# Nanobody substitutions against a Spirosoma LuxR-family regulator

The target was a LuxR-family transcriptional regulator from Spirosoma, possibly a single domain of it.

Target sequence: MQPDLSILSLQQKDIMRLLAKGLTDAAIATRLSLSVAVVLAHKQQMVDKLGLTDMAELTRISANVYL

Starting nanobody, numbered sequentially like the target: QVQLVESGGGLVQAGGSLRLSCAVSGRISSIAVMGWFRQAPGKEREFVAGISWRDDSTYVADSAKGRFTISRDNAKNSVYLQMDSLKPEDTALYYCAAFVPRPGRSTGGTTHEAYWGQGTQVTVSS

Backbone model:
Amino acid sequence: MQPDLSILSLQQKDIMRLLAKGLTDAAIATRLSLSVAVVLAHKQQMVDKLGLTDMAELTRISANVYL
Amino acid sequence: QVQLVESGGGLVQAGGSLRLSCAVSGRISSIAVMGWFRQAPGKEREFVAGISWRDDSTYVADSAKGRFTISRDNAKNSVYLQMDSLKPEDTALYYCAAFVPRPGRSTGGTTHEAYWGQGTQVTVSS
Repeated sequence: MQPDLSILSLQQKDIMRLLAKGLTDAAIATRLSLSVAVVLAHKQQMVDKLGLTDMAELTRISANVYL
Repeated sequence: QVQLVESGGGLVQAGGSLRLSCAVSGRISSIAVMGWFRQAPGKEREFVAGISWRDDSTYVADSAKGRFTISRDNAKNSVYLQMDSLKPEDTALYYCAAFVPRPGRSTGGTTHEAYWGQGTQVTVSS
């Protein structure tokens, strides 16, 4: 089942792809030249936009979408 | 568990200042990042500022750069958002958030749990 990715920003989609690859939040922050605080802010916004329960669910859905 | 209580909101004229406080209790040593978010009516919740618990490095969103400052007081277990040069566009419900790494995970990835306060209203009149 595919979530509606059109409501995500390009940077949020980049984060989602890296979550699917299993990167830690710190590694995502380094890869995208962001602070960990900013990465966590984006993940929380994606949780809100997609109607998810928590960040663990976001990681699971990311893997389903991009694997 | 982590509990967060915001305070310091109110009504202020444009150009004025407010200081928001977030009292933190519970398993404080577990926190990786604290932040402030805001949500105006009909809009999505947006990031305002964050502080790393490890090294006190901070980040402020572009919309608030040069006007807002995030800080912490370890003795009081509190995080503050100093808001200067307020604009009507800053009107929103402001939330404090704590991001805690999930304990017990042994996979290659990490994730965080988000804990939220109840929010404190900031209203900036023209």

All structures and binding effects described here were computed, not measured.

## CDR2 beside target V36

S52V, in CDR2 of the nanobody, was predicted to strengthen binding greatly. The serine had made no consistent contact, whereas the valine rested against target V36, probably shielding a small nonpolar patch from water. A salt bridge between binder R102 and target D54 disappeared, a loss the design evidently tolerated. This variant became the working design.

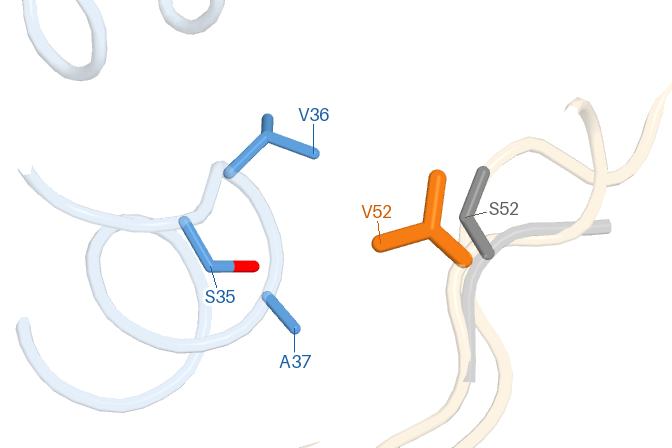
S52V beside target S35, V36 and A37, with the old side chain gray, the new one orange and target residues blue. These views use one predicted model apiece and draw its polar contacts as dashes; the text follows the consensus of the predictions, so the two can differ.

With V52D, predicted affinity decreased sharply. The contact with target V36 was gone, and the aspartate found no other partner. A carboxylate is costly to strip of water, and a valine neighbor offers it nothing in return.

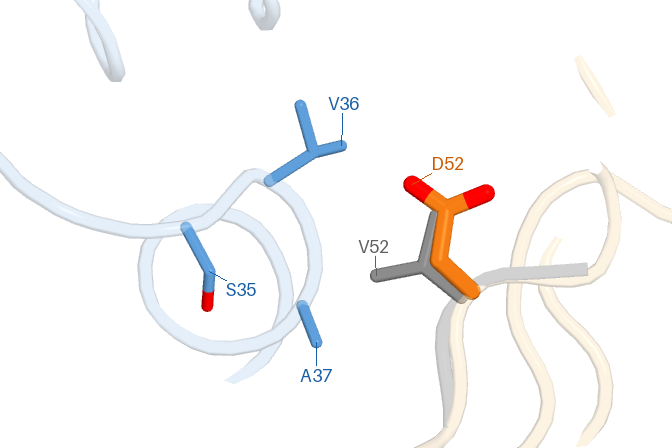
V52D near target S35, V36 and A37.

V52I+Y59F ranked far worse than the working design. The isoleucine still met target V36, while binder position 59, also in CDR2, moved its contact from target V38 to S35. An extra carbon at 52 or the missing hydroxyl at 59 could have disturbed the fit, but the pair did not separate these possibilities.

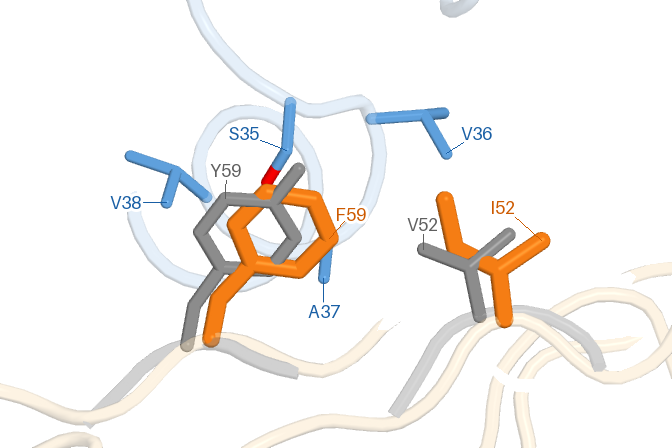
V52I+Y59F with target S35, V36, A37 and V38.

## Along the target helix from V36 to Q44

F99L, in CDR3, was strongly disfavored by the calculation. The phenylalanine had lain against target L40, Q44 and M55, and with leucine the complex could no longer be modelled reliably. Leucine is also hydrophobic, so the site probably depended on the reach and flat face of the ring.

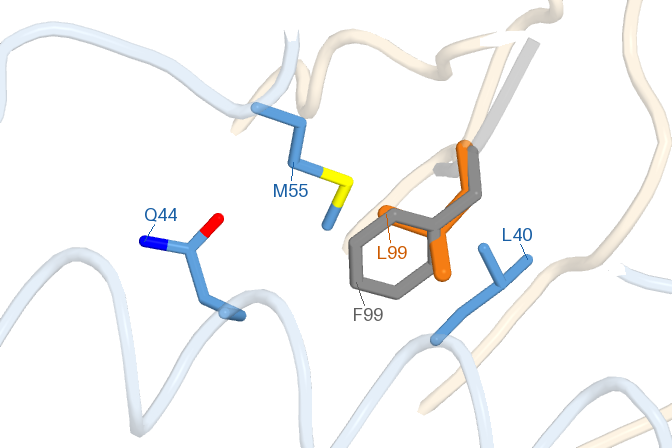
F99L with target L40, Q44 and M55.

Back in CDR2, V52P was expected to reduce affinity substantially. Unlike valine, proline kept no stable contact with target V36. Its side chain curls back onto the backbone and restricts it, so nonpolar character apparently helped here only with a suitable shape.

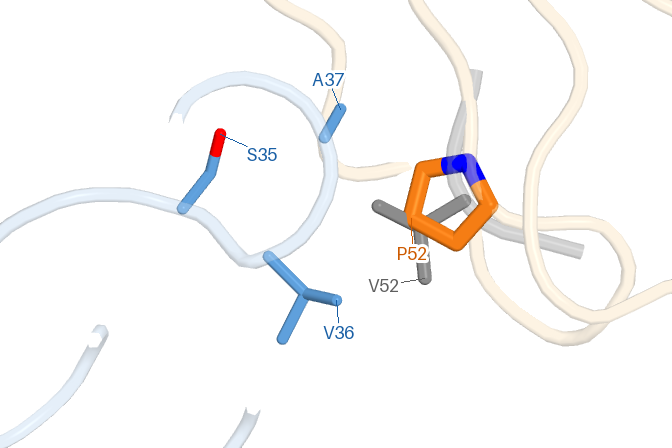
V52P near target S35, V36 and A37.

A114G, in CDR3, was predicted to weaken binding. The alanine had only grazed target Q44, and glycine lost even that. So faint a contact may not explain the result, and the added flexibility of glycine could also have loosened the base of the loop.

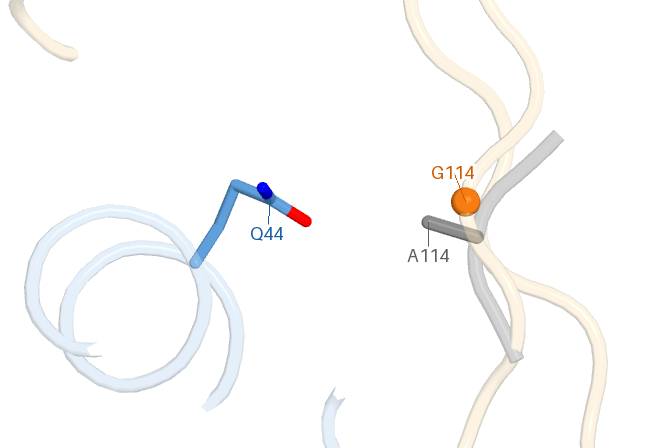
A114G near target Q44.

Y59N left predicted affinity essentially unchanged. The asparagine retained the tyrosine's contact with target V38 and added a hydrogen bond to target S35, perhaps compensating for the smaller packing surface. An aromatic ring was therefore not required here, though the working design kept Y59.

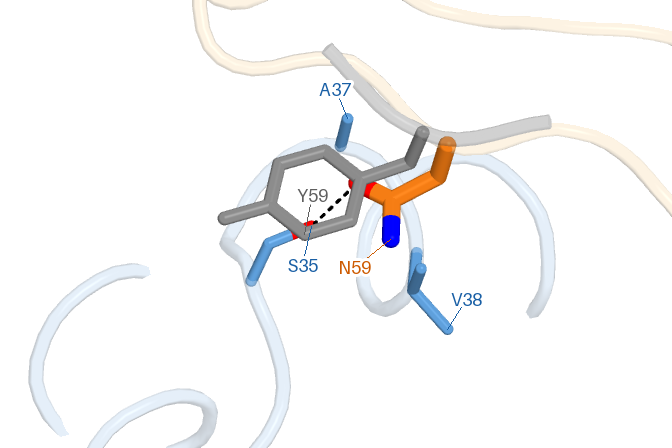
Y59N with target S35, A37 and V38.

Y59W ranked much worse. Tryptophan touched target V38 just as tyrosine had, so the contacts gave no explanation. Since both tyrosine and asparagine were accommodated, the broader indole may have been awkward to fit.

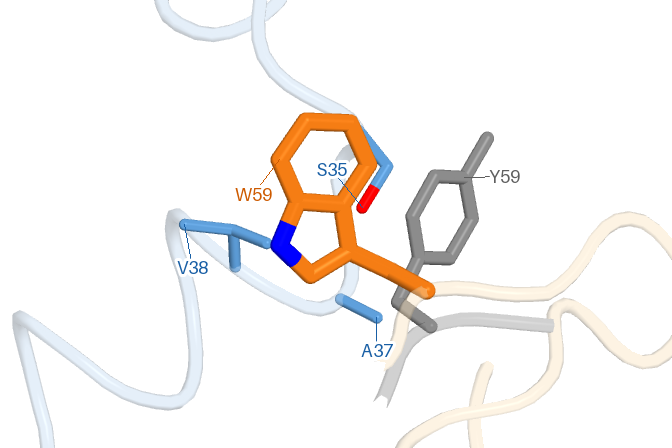
Y59W with target S35, A37 and V38.

In CDR1, V33I brought a large decrease in predicted affinity. The valine had sat against target A37 and L40, and the isoleucine variant yielded no trustworthy binding arrangement. Such sensitivity to one added carbon suggested a snug fit with little spare room.

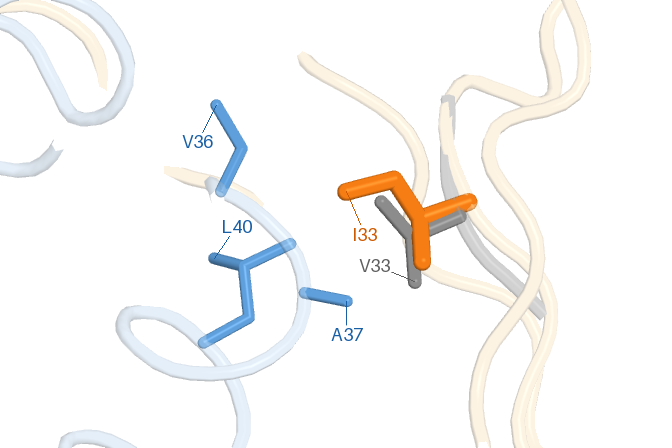
V33I with target V36, A37 and L40.

The calculation strongly disfavored F99L+T111L, both in CDR3. The substitutions replaced the ring that met target L40, Q44 and M55 and the threonine that hydrogen-bonded to target K43, and the binder's placement became uncertain. F99L alone had already done as much, so little could be learned about T111L.

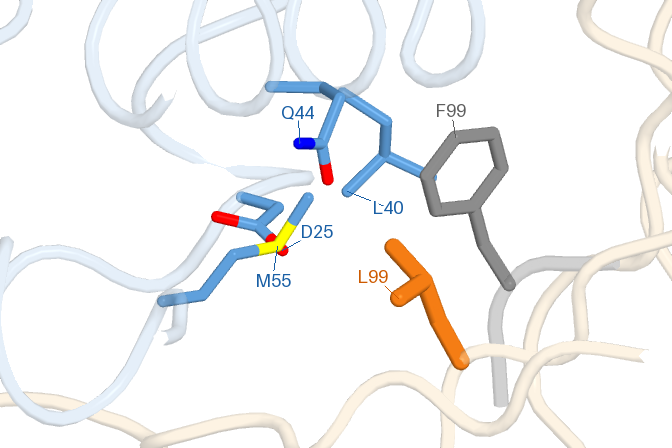
The F99L substitution with target D25, L40, Q44 and M55.

## CDR3, CDR1 and the flanking target surface

T110I, in CDR3, was expected to reduce affinity. The threonine had brushed target T24 and D25, whereas isoleucine made no lasting contact. This polar edge probably offered little to a purely hydrocarbon side chain, although the original contacts were too light to be sure.

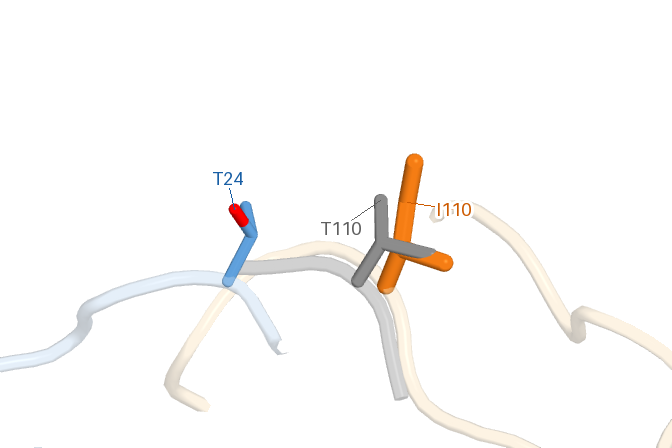
T110I near target T24.

Predicted affinity increased with P103R+G104D, also in CDR3. Neither original residue had engaged the target consistently, and neither did the new arginine. The aspartate, however, lay against target A56 and formed a salt bridge with target R60. That charge pairing was the likeliest source of the gain, but replacing a proline and a glycine could also have reshaped the loop, and neither substitution was tested alone. Both entered the working design, joining S52V.

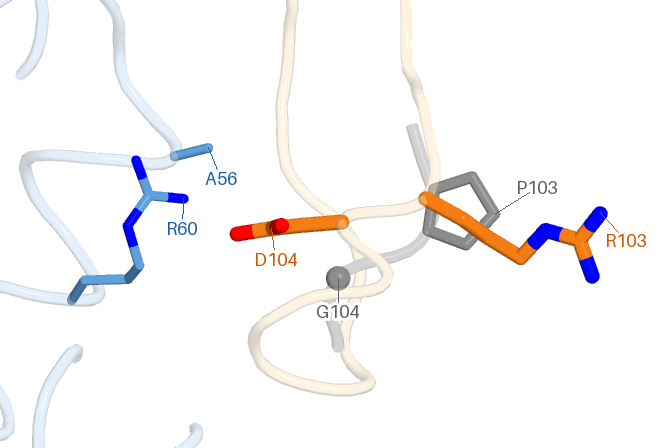
P103R+G104D with target A56 and R60.

I28T, in CDR1, ranked about level with the new working design and was not kept. Neither isoleucine nor threonine made a persistent contact with the target, consistent with a position outside the interface where polarity mattered little.

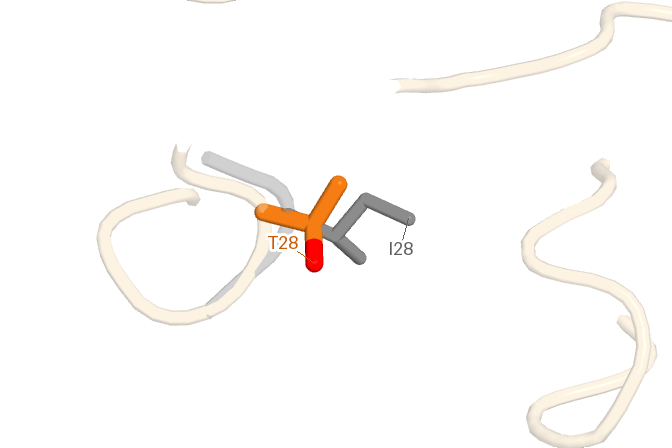
I28T, with no target residue near enough to be shown.

T111I was predicted to weaken binding. In the working design, this CDR3 threonine touched target A56 and hydrogen-bonded to target K43. Isoleucine preserved the A56 contact but had no hydroxyl to offer the lysine, which pointed to the hydrogen bond as the useful feature.

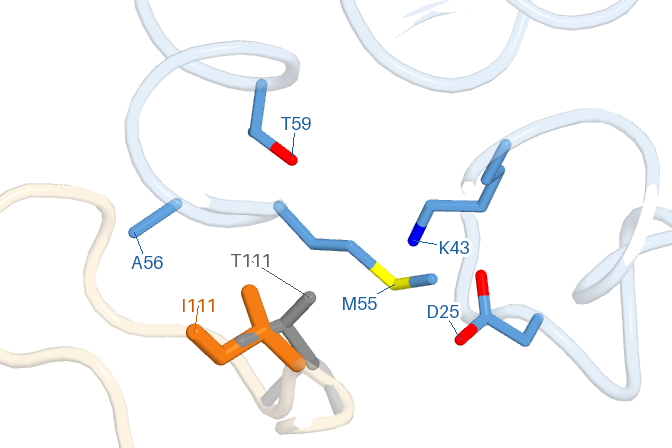
T111I with target D25, K43, M55, A56 and T59.

V33S+D104V was expected to reduce affinity severely, and no dependable model of the complex emerged. Serine took away nonpolar bulk that had faced target A37 and L40, while valine removed the charge that had paired with target R60, in place of the aspartate lying against target A56. Either loss could have mattered, and their shares remained unresolved.

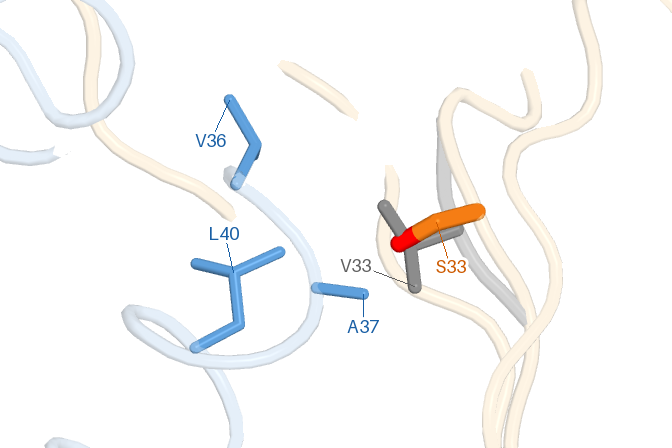
The V33S substitution with target V36, A37 and L40.

## Around target R60 and V36

S106D, in CDR3, made no appreciable difference to predicted affinity. The serine had both leaned on target R60 and hydrogen-bonded to it, and the aspartate exchanged these interactions for a salt bridge. With binder D104 already paired to that arginine, another negative charge may have added little. The working design retained the serine.

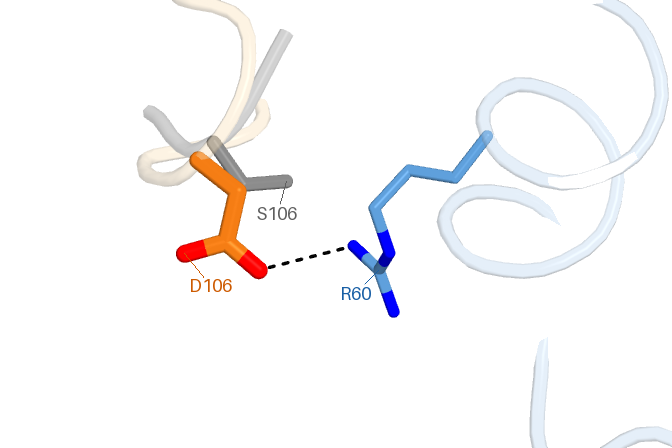
S106D beside target R60.

V52Q+S106R ranked far below the working design. The glutamine hydrogen-bonded to the backbone of target V36 in place of valine's nonpolar contact. The new arginine did not engage target R60, plausibly because like charges repel, and the hydrogen bond from binder T111 to target K43 also vanished. The penalty could not be assigned to either substitution alone.

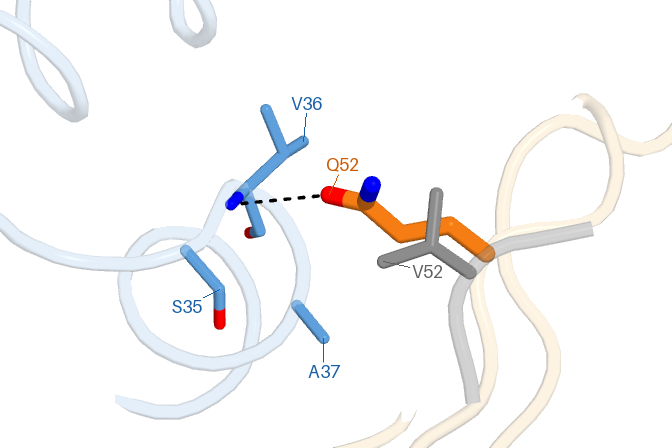
The V52Q substitution with target S35, V36 and A37.

S106V was favored by the calculation. The valine gave up serine's hydrogen bond but stayed in contact with target R60. Arginine has a hydrocarbon stem and a flat head that can both accept nonpolar neighbors, so with binder D104 supplying the countercharge, packing may have been worth more here than another polar interaction. The substitution was carried forward.

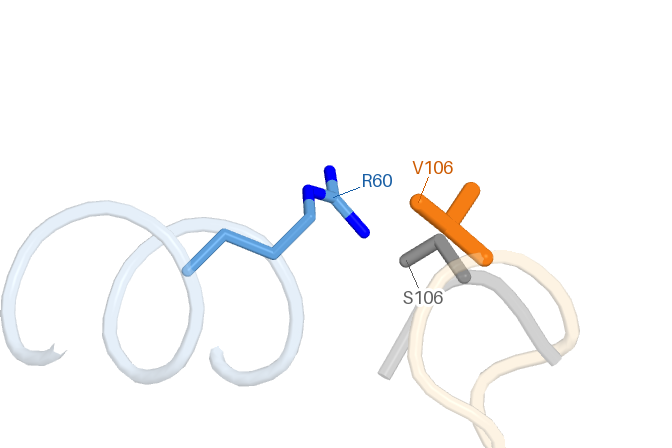
S106V beside target R60.

## What this target wants from a binder

The best design combined S52V+P103R+G104D+S106V. It ranked far better than the starting nanobody, and its interface was modelled with confidence.

Final sequence: QVQLVESGGGLVQAGGSLRLSCAVSGRISSIAVMGWFRQAPGKEREFVAGIVWRDDSTYVADSAKGRFTISRDNAKNSVYLQMDSLKPEDTALYYCAAFVPRRDRVTGGTTHEAYWGQGTQVTVSS

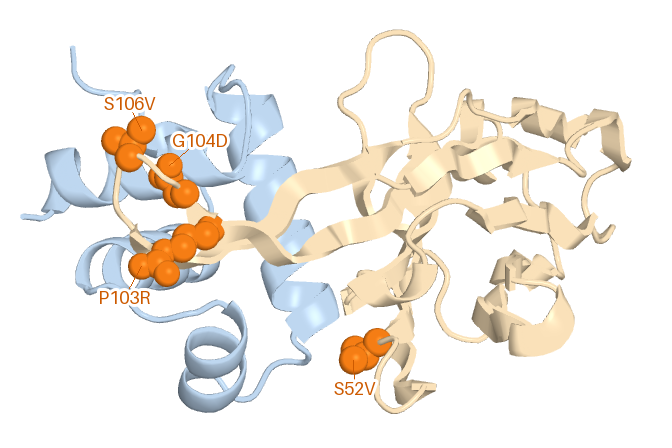
The final complex, with the target pale blue, the binder pale orange and side chains that differ from the start as orange spheres.

The predictions favored a closely fitted nonpolar center: binder V52 against target V36, binder V33 against target A37 and L40, and the ring of binder F99 against target L40, Q44 and M55. Binder position 59, over target V38, accepted tyrosine or asparagine.

Around this center, they favored a hydroxyl at binder 111 for target K43 and a mixed approach to target R60. There, binder D104, introduced together with R103, provided the negative charge, while binder V106 and T107 provided packing.

Other contacts in the final model were never probed by substitution. Binder H112 hydrogen-bonded to target D25 and touched target L40. From the framework, F37 and F47 met target A41, F37 and W116 met target Q44, E44 lay against target K49, and R45 formed a salt bridge with target D48.

The predictions argued against altering the shape of the central binder residues, even by substitutions as conservative as V33I or F99L. They also disfavored aspartate or proline at binder 52, tryptophan at 59, isoleucine at 110 or 111, and glycine at 114. Overall, they favored compact nonpolar side chains where these could reach a matching surface, with polar partners retained for target K43 and R60.